User: The target is a ubiquinol-cytochrome c chaperone domain-containing protein from Pseudomonadota.

Target sequence: MRRLKKFFTPPADEAAAHSLYTALVTMSRRPALYTDGGVADTVDGRFDLIVLHLYLAIERLRREPADTPARRVETPLLEVFFADMDQALREMGVGDLSVGRRVHDMAGAFFGRIQAYEAALAAYDGGGGPGPLSDAIRRNLYRGEERAEAGRWMAPYILALRTALAAVPVKDLLAGRLPQA

Starting minibinder: MPEFFSEFVDILIRIIERGSSKAARIAIQVLRYMLQFLKDNSDLFDPDFPDDIIDRLERALRRFR

Computed backbone of the complex, before any changes:
């Protein structure tokens, strides 16, 4: 019987995921994030900004009903991101013996950031104020360094982008047409 | 939120089962971190909720030891 069916991502969903991911990478390379926003222009800082923008996109996609194009896109979006991150490790000259440790560290950094942003924005939405978001910024974008002036720029940036993404029609989101925020 | 993590687990398992070896390697490690997070923070969830997700995570990870 047809108990198992070969599963694949429809080409339209893969194309949308690629377009969205490309747009998120472009957003995370905006110079203001490294100047006014105070993120170090390093491999780590670029990773940290991509994860931030990826989280905000996932949050936006999940506002859509189950089993719609926006919800189907999250899987190939994360696939593209993970493949891109694995490729970045290889391009840095990481040897096979150390790649496992590097993948482990990157995975922990990724999950920790996703959890932190989800918790901080949920607290903000619940009326708890921006304190948890400020803490998440310091830990995850400044890697524990105190950058109070940059943090005063970054928190409004994140909240404004979140609001702007909420207003983007699904068709534009899936075409990679994102706001300037 | 339990819904956020439940959906995230579903997506990561799907990536592992059909994705490239590059994406799968990272997804497996993310699942390991999620499993530890759920175990360490079980008091944040309905007592019955984490057990189902933990079982799903443990089954998925067993395939990739």
């Amino acid at each position: 019987m047809r108990r198992l069916k070969k599963f694949f991502t429809p080409p339209a969903d893969e194309a949308a995921a690629h377009s969205l991911y490309t747009a998120l990478v472009t957003m995370s390379r905006r110079p203001a994030l490294y100047t006014d926003g105070g993120v170090a222009d390093t491999v780590d800082g670029r990773f940290d900004l991509i994860v931030l923008h990826l989280y905000l996109a996932i949050e936006r996609l999940r506002r859509e009903p189950a089993d719609t194009p926006a919800r189907r896109v999250e899987t190939p979006l994360l696939e593209v991101f993970f493949a891109d991150m694995d490729q970045a490790l290889r391009e840095m000259g990481v040897g096979d013996l150390s790649v496992g440790r590097r993948v482990h560290d990157m995975a922990g950094a990724f999950f920790g950031r996703i959890q932190a942003y989800e918790a901080a924005l949920a607290a903000y939405d619940g009326g708890g104020g921006p304190g948890p978001l400020s803490d998440a910024i310091r830990r995850n974008l400044y890697r524990g360094e105190e950058r109070a002036e940059a943090g005063r720029w970054m928190a409004p940036y994140i909240l404004a982008l979140r609001t702007a993404l909420a207003a983007v029609p699904v068709k534009d989101l899936l075409a990679g047409r994102l706001p300037q925020a | 939120m339990p819904e956020f993590f439940s959906e995230f687990v579903d997506i990561l398992i799907r990536i592992i089962e059909r994705g490239s070896s590059k994406a799968a390697r990272i997804a497996i490690q993310v699942l390991r971190y999620m499993l530890q997070f759920l175990k360490d923070n079980s008091d944040l969830f309905d007592p019955d909720f984490p057990d189902d997700i933990i079982d799903r995570l443990e089954r998925a990870l067993r395939r990739f030891r």

Every structure and outcome here is computed, with no lab measurement behind it.

What happens to binding when the binder carries Y33H?

Expert: Binding probably improves. The binder's Tyr33, in helix 2, lies against the target's His104, Ala107, Gly108 and Phe111 and hydrogen-bonds to His104. Histidine keeps those neighbors and bonds to the backbone of His104 and Gly108, so the smaller polar ring may fit better. This variant becomes the baseline.

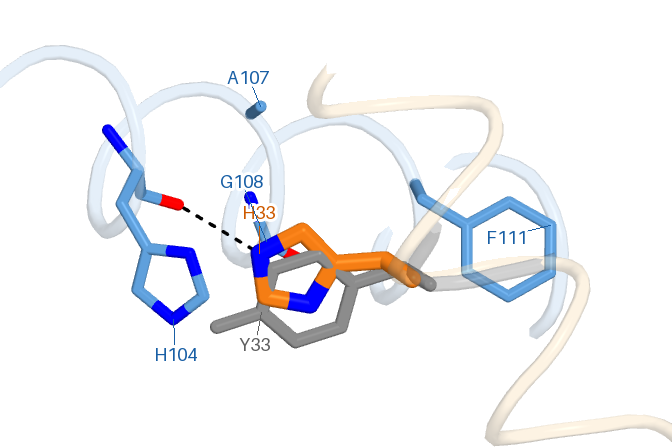
Y33H, with the old side chain gray, the new one orange, and the target's His104, Ala107, Gly108 and Phe111 blue. Here and below, any dashes link polar atoms that lie close in one sampled model; some don't hold up in repeat predictions, and the text doesn't count them.

User: Classify the variant with F4Y, R18Y and R63I as affinity-enhancing, affinity-reducing or neutral.

Expert: Affinity-reducing, by prediction, so the baseline stays. The binder's Tyr4 keeps the contacts of Phe4, and Ile63 has no steady partner. Replacing Arg18 removes salt bridges to the target's Glu14 and Glu79 and a hydrogen bond to Thr9. That is a plausible cause, though no variant isolates it.

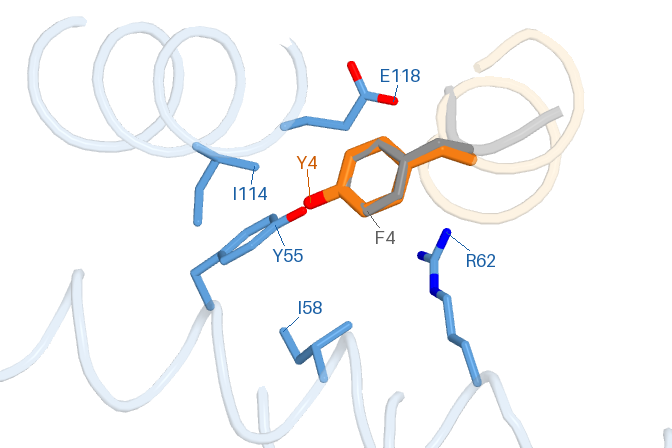
F4Y beside the target's Tyr55, Arg62, Ile114 and Glu118.

User: True or false: with M1A and A23E, the binder no longer binds as well as the baseline.

Expert: True, it is predicted to bind less well, and both swaps are dropped. Ala1 trades methionine's packing against the target's Glu118 for a backbone hydrogen bond. Glu23 reaches the target's Glu79, Phe82 and Ala83, where a negative charge may suit neither the acid nor the nonpolar groups.

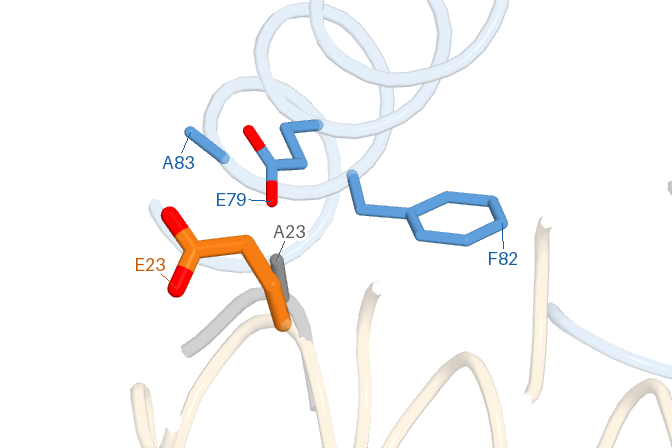
A23E with the target's Glu79, Phe82 and Ala83.

User: Can you tell me whether F5L with F8L damages the interface?

Expert: No, the pair likely benefits binding and joins the baseline. In helix 1, Leu5 keeps the target's Phe111 but loses Gln115, while position 8 shifts from the target's Leu78 and Phe110 to Phe111. The binder's Met1 gains contact with Gln115 and Ala119. Smaller hydrophobic side chains may let the helix settle better, but neither swap earns the credit alone.

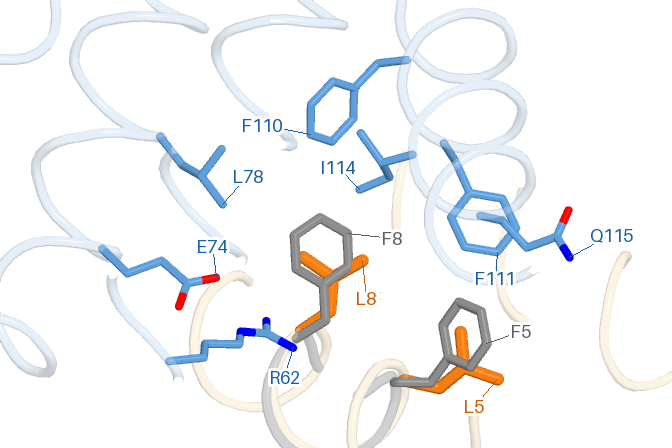
F5L and F8L near the target's Leu78, Phe110, Phe111 and Gln115.

User: What happens with L12G, A23M and F37Y?

Expert: Binding probably deteriorates sharply, so none is kept. The model cannot place this binder reliably, leaving no new contacts to read. In the baseline, Leu12 touches the target's Phe82, Ala23 its Glu79, and Phe37 its Phe111 and Gln115. Glycine could remove packing and loosen helix 1, though the other swaps may contribute.

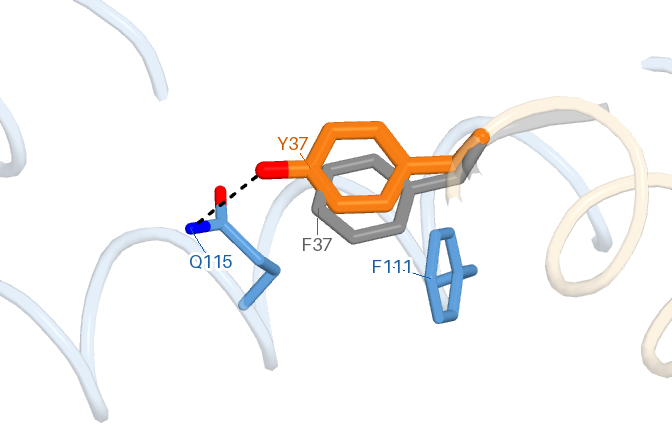
F37Y by the target's Phe111 and Gln115.

User: How would you classify I11T with K22R?

Expert: Neutral in the prediction, leaving the baseline unchanged. Thr11 stays against the target's Glu74 and Thr75 and adds a hydrogen bond to Glu74. Arg22 gains a salt bridge to the target's Asp86 but approaches the positive Arg90, which may offset it.

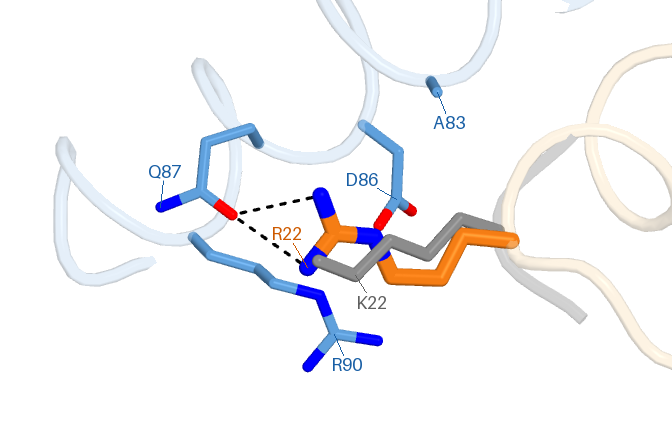
K22R among the target's Asp86, Gln87 and Arg90.

User: True or false: K22R with R25G weakens binding.

Expert: False; it is expected to bind about as well, and the baseline stands. Arg22 keeps only lysine's hydrogen bond to the target's Gln87. Gly25 gives up a salt bridge to Asp86 and most contact with Val103, but also ends a like-charge encounter with Arg90, so the effects may cancel.

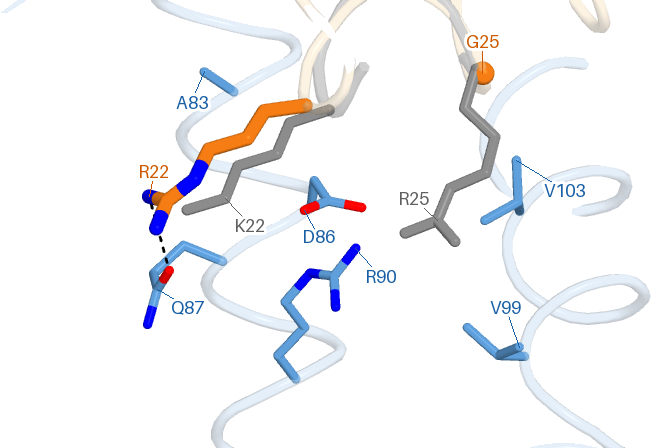
K22R and R25G near the target's Asp86, Gln87, Arg90 and Val103.

User: Does M1S damage the interface?

Expert: No, binding likely holds, though the swap is not adopted. The binder's Met1 rests on the target's Gln115, Glu118 and Ala119, whereas serine hydrogen-bonds to Glu118. Either arrangement seems adequate at this chain end.

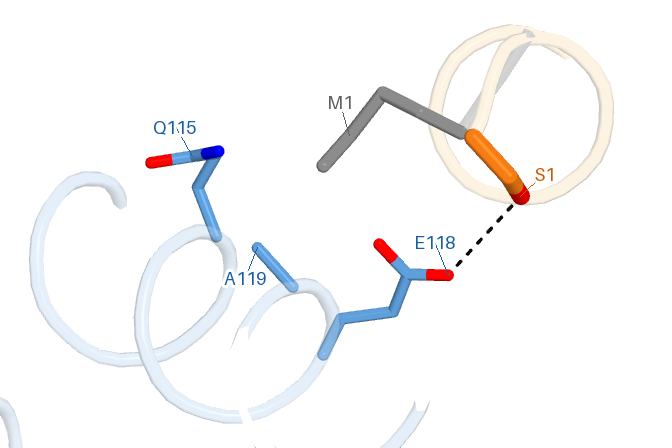
M1S beside the target's Gln115, Glu118 and Ala119.

User: What becomes of binding with F4H and I11L?

Expert: It probably deteriorates greatly, and both swaps are discarded. The binder's Phe4 sits against the target's Arg62, Ile114 and Glu118, but histidine only grazes Arg62 and Glu118 and loses the backbone hydrogen bond to Arg62. Leu11 keeps Glu74 and Thr75 and adds Leu78. Losing the large hydrophobic ring looks the likelier cause, although it is not isolated.

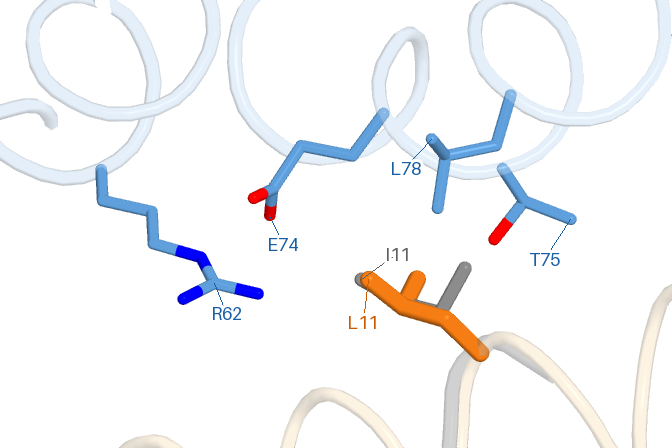
I11L with the target's Glu74, Thr75 and Leu78.

User: Classify the variant carrying I11T, K22R and A23V.

Expert: Predicted to be affinity-enhancing; it becomes the baseline. Thr11 again hydrogen-bonds to the target's Glu74, and Arg22 lies against Asp86 and Arg90. Where alanine touches only Glu79, Val23 also reaches Phe82 and Ala83. Since I11T with K22R is neutral, valine makes the difference in this combination, presumably by filling space without adding charge.

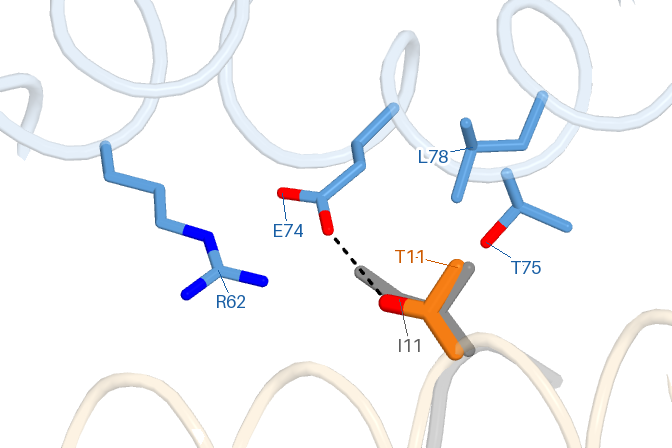
I11T next to the target's Glu74, Thr75 and Leu78.

User: True or false: with R14E, the binder falls behind the baseline.

Expert: False; modelled binding is about equal, so Arg14 stays. Both arginine and glutamate hydrogen-bond to the target's Thr75. That partner is uncharged, which may explain why reversing the charge matters little.

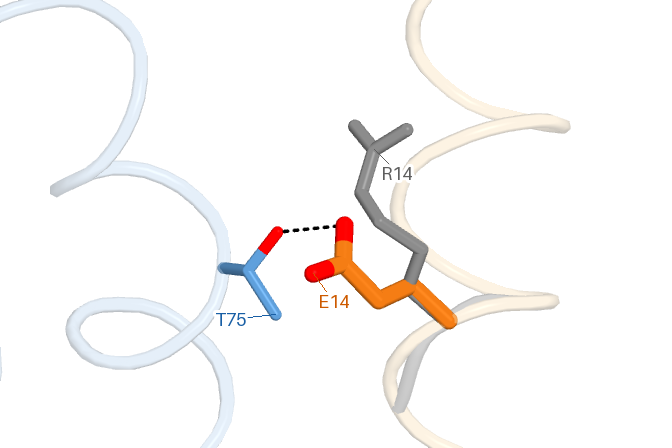
R14E beside the target's Thr75.

User: Could you tell me whether I15R harms the interface?

Expert: Yes, binding likely suffers severely, so Ile15 stays. It nestles against the target's Leu78, Glu79 and Phe82, and with arginine no dependable bound arrangement emerges. A long, charged side chain probably cannot fit this largely hydrophobic spot, despite the nearby glutamate.

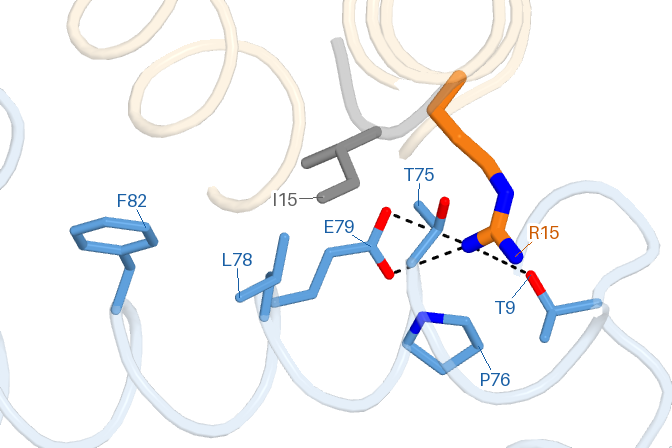
I15R with the target's Leu78, Glu79 and Phe82.

User: What happens when the binder carries R14E and Q29N?

Expert: Binding probably stays level, and so the baseline remains. Glu14 keeps the hydrogen bond to the target's Thr75 and also touches Phe7. The shorter Asn29 still reaches the target's Val103 and His104, suggesting glutamine's extra length is unnecessary.

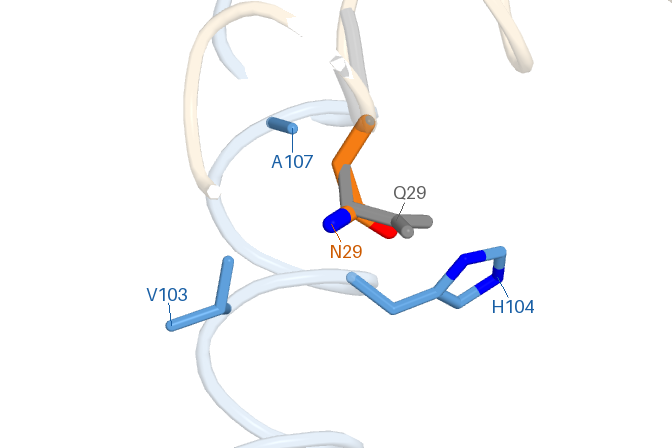
Q29N near the target's Val103, His104 and Ala107.

User: Where does T11R with I26W fall: enhancing, reducing or neutral?

Expert: Neutral, as computed, and neither is retained. Arg11 loses threonine's hydrogen bond to the target's Glu74 and nears the positive Arg71. Trp26 keeps isoleucine's contacts with the target's Phe82, Asp86, Val103 and Met106, adding Met85, Leu89 and a hydrogen bond to Asp86. A gain at one site could be masking a loss at the other.

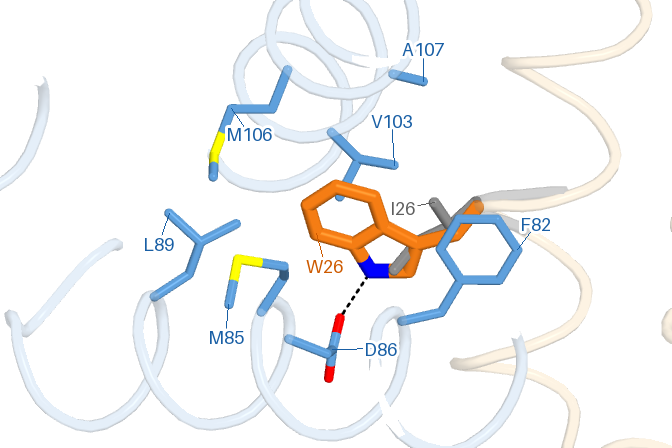
I26W among the target's Phe82, Met85, Asp86, Leu89, Val103 and Met106.

User: True or false: M1S, G19S and D51K together reduce binding.

Expert: False; predicted binding is much the same, and the baseline holds. Ser1 again exchanges packing for hydrogen bonding at the target's Glu118. Ser19, in the binder's loop, adds a hydrogen bond to the target's Glu79 without evident benefit. Position 51, in helix 3, has no lasting target contact either way.

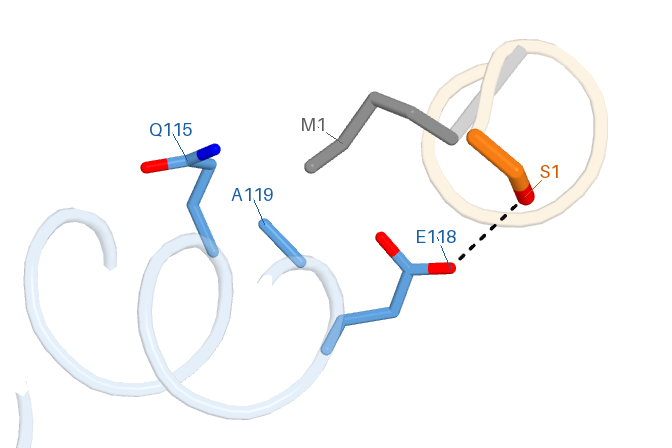
M1S with the target's Gln115, Glu118 and Ala119.

User: Do M1S, S6R and Q29N damage the interface?

Expert: No, binding likely holds, and the baseline is unchanged. Ser1 bonds to the target's Glu118, Asn29 preserves contact with Val103 and His104, and neither serine nor arginine at position 6 steadily engages the target.

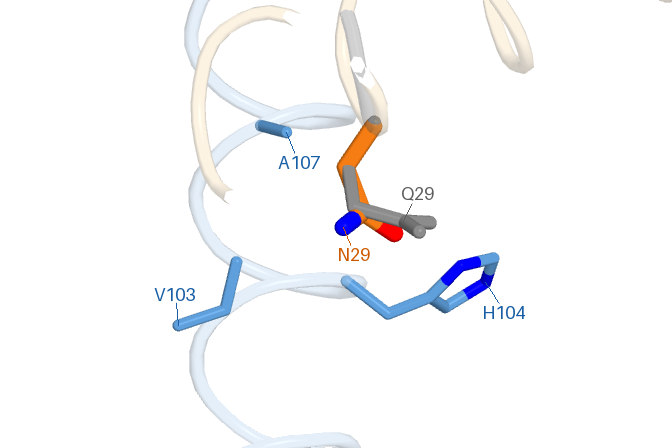
Q29N beside the target's Val103 and His104.

User: Which design is best overall, and what does this target want?

Expert: The best carries F5L, F8L, I11T, K22R, A23V and Y33H, and is predicted to bind far better than the start.

Final sequence: MPEFLSELVDTLIRIIERGSSRVARIAIQVLRHMLQFLKDNSDLFDPDFPDDIIDRLERALRRFR

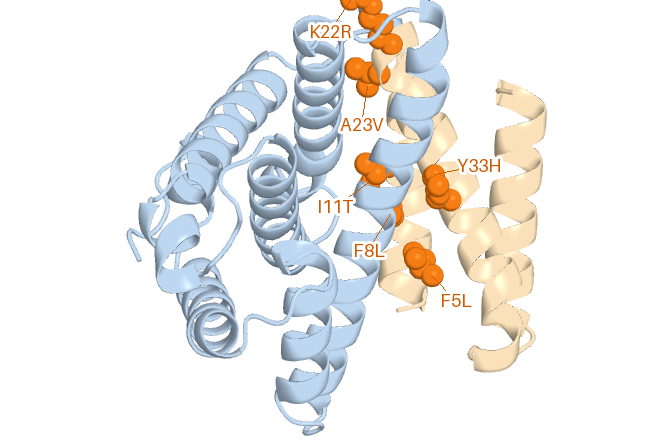
The whole final complex, with the target pale blue, the binder pale orange and side chains that differ from the start as orange spheres.

The predictions favor hydrophobic faces on binder helices 1 and 2. Leu12, Ile15, Val23, Ile26, Ala27 and Val30 surround the target's Phe82, while Leu5, Leu8, Met34 and Phe37 cover its Phe111. Leucine is preferred to phenylalanine at 5 and 8 as a pair, and Phe4 supplies a large ring against the target's Tyr55 and Ile114.

Among polar residues, the predictions favor His33, which bonds to the target's backbone. The best design also pairs Glu7 with the target's Arg62 and Arg71, and Arg18 with its Glu79. Binder positions 1, 14 and 29 tolerate the polar swaps tried, and extra hydrogen bonds do not guarantee a predicted gain.

The clearest thing to avoid is arginine at binder position 15. Histidine at 4, glycine at 12, tyrosine at 18 and glutamate at 23 are also suspect, though each appears only alongside other swaps.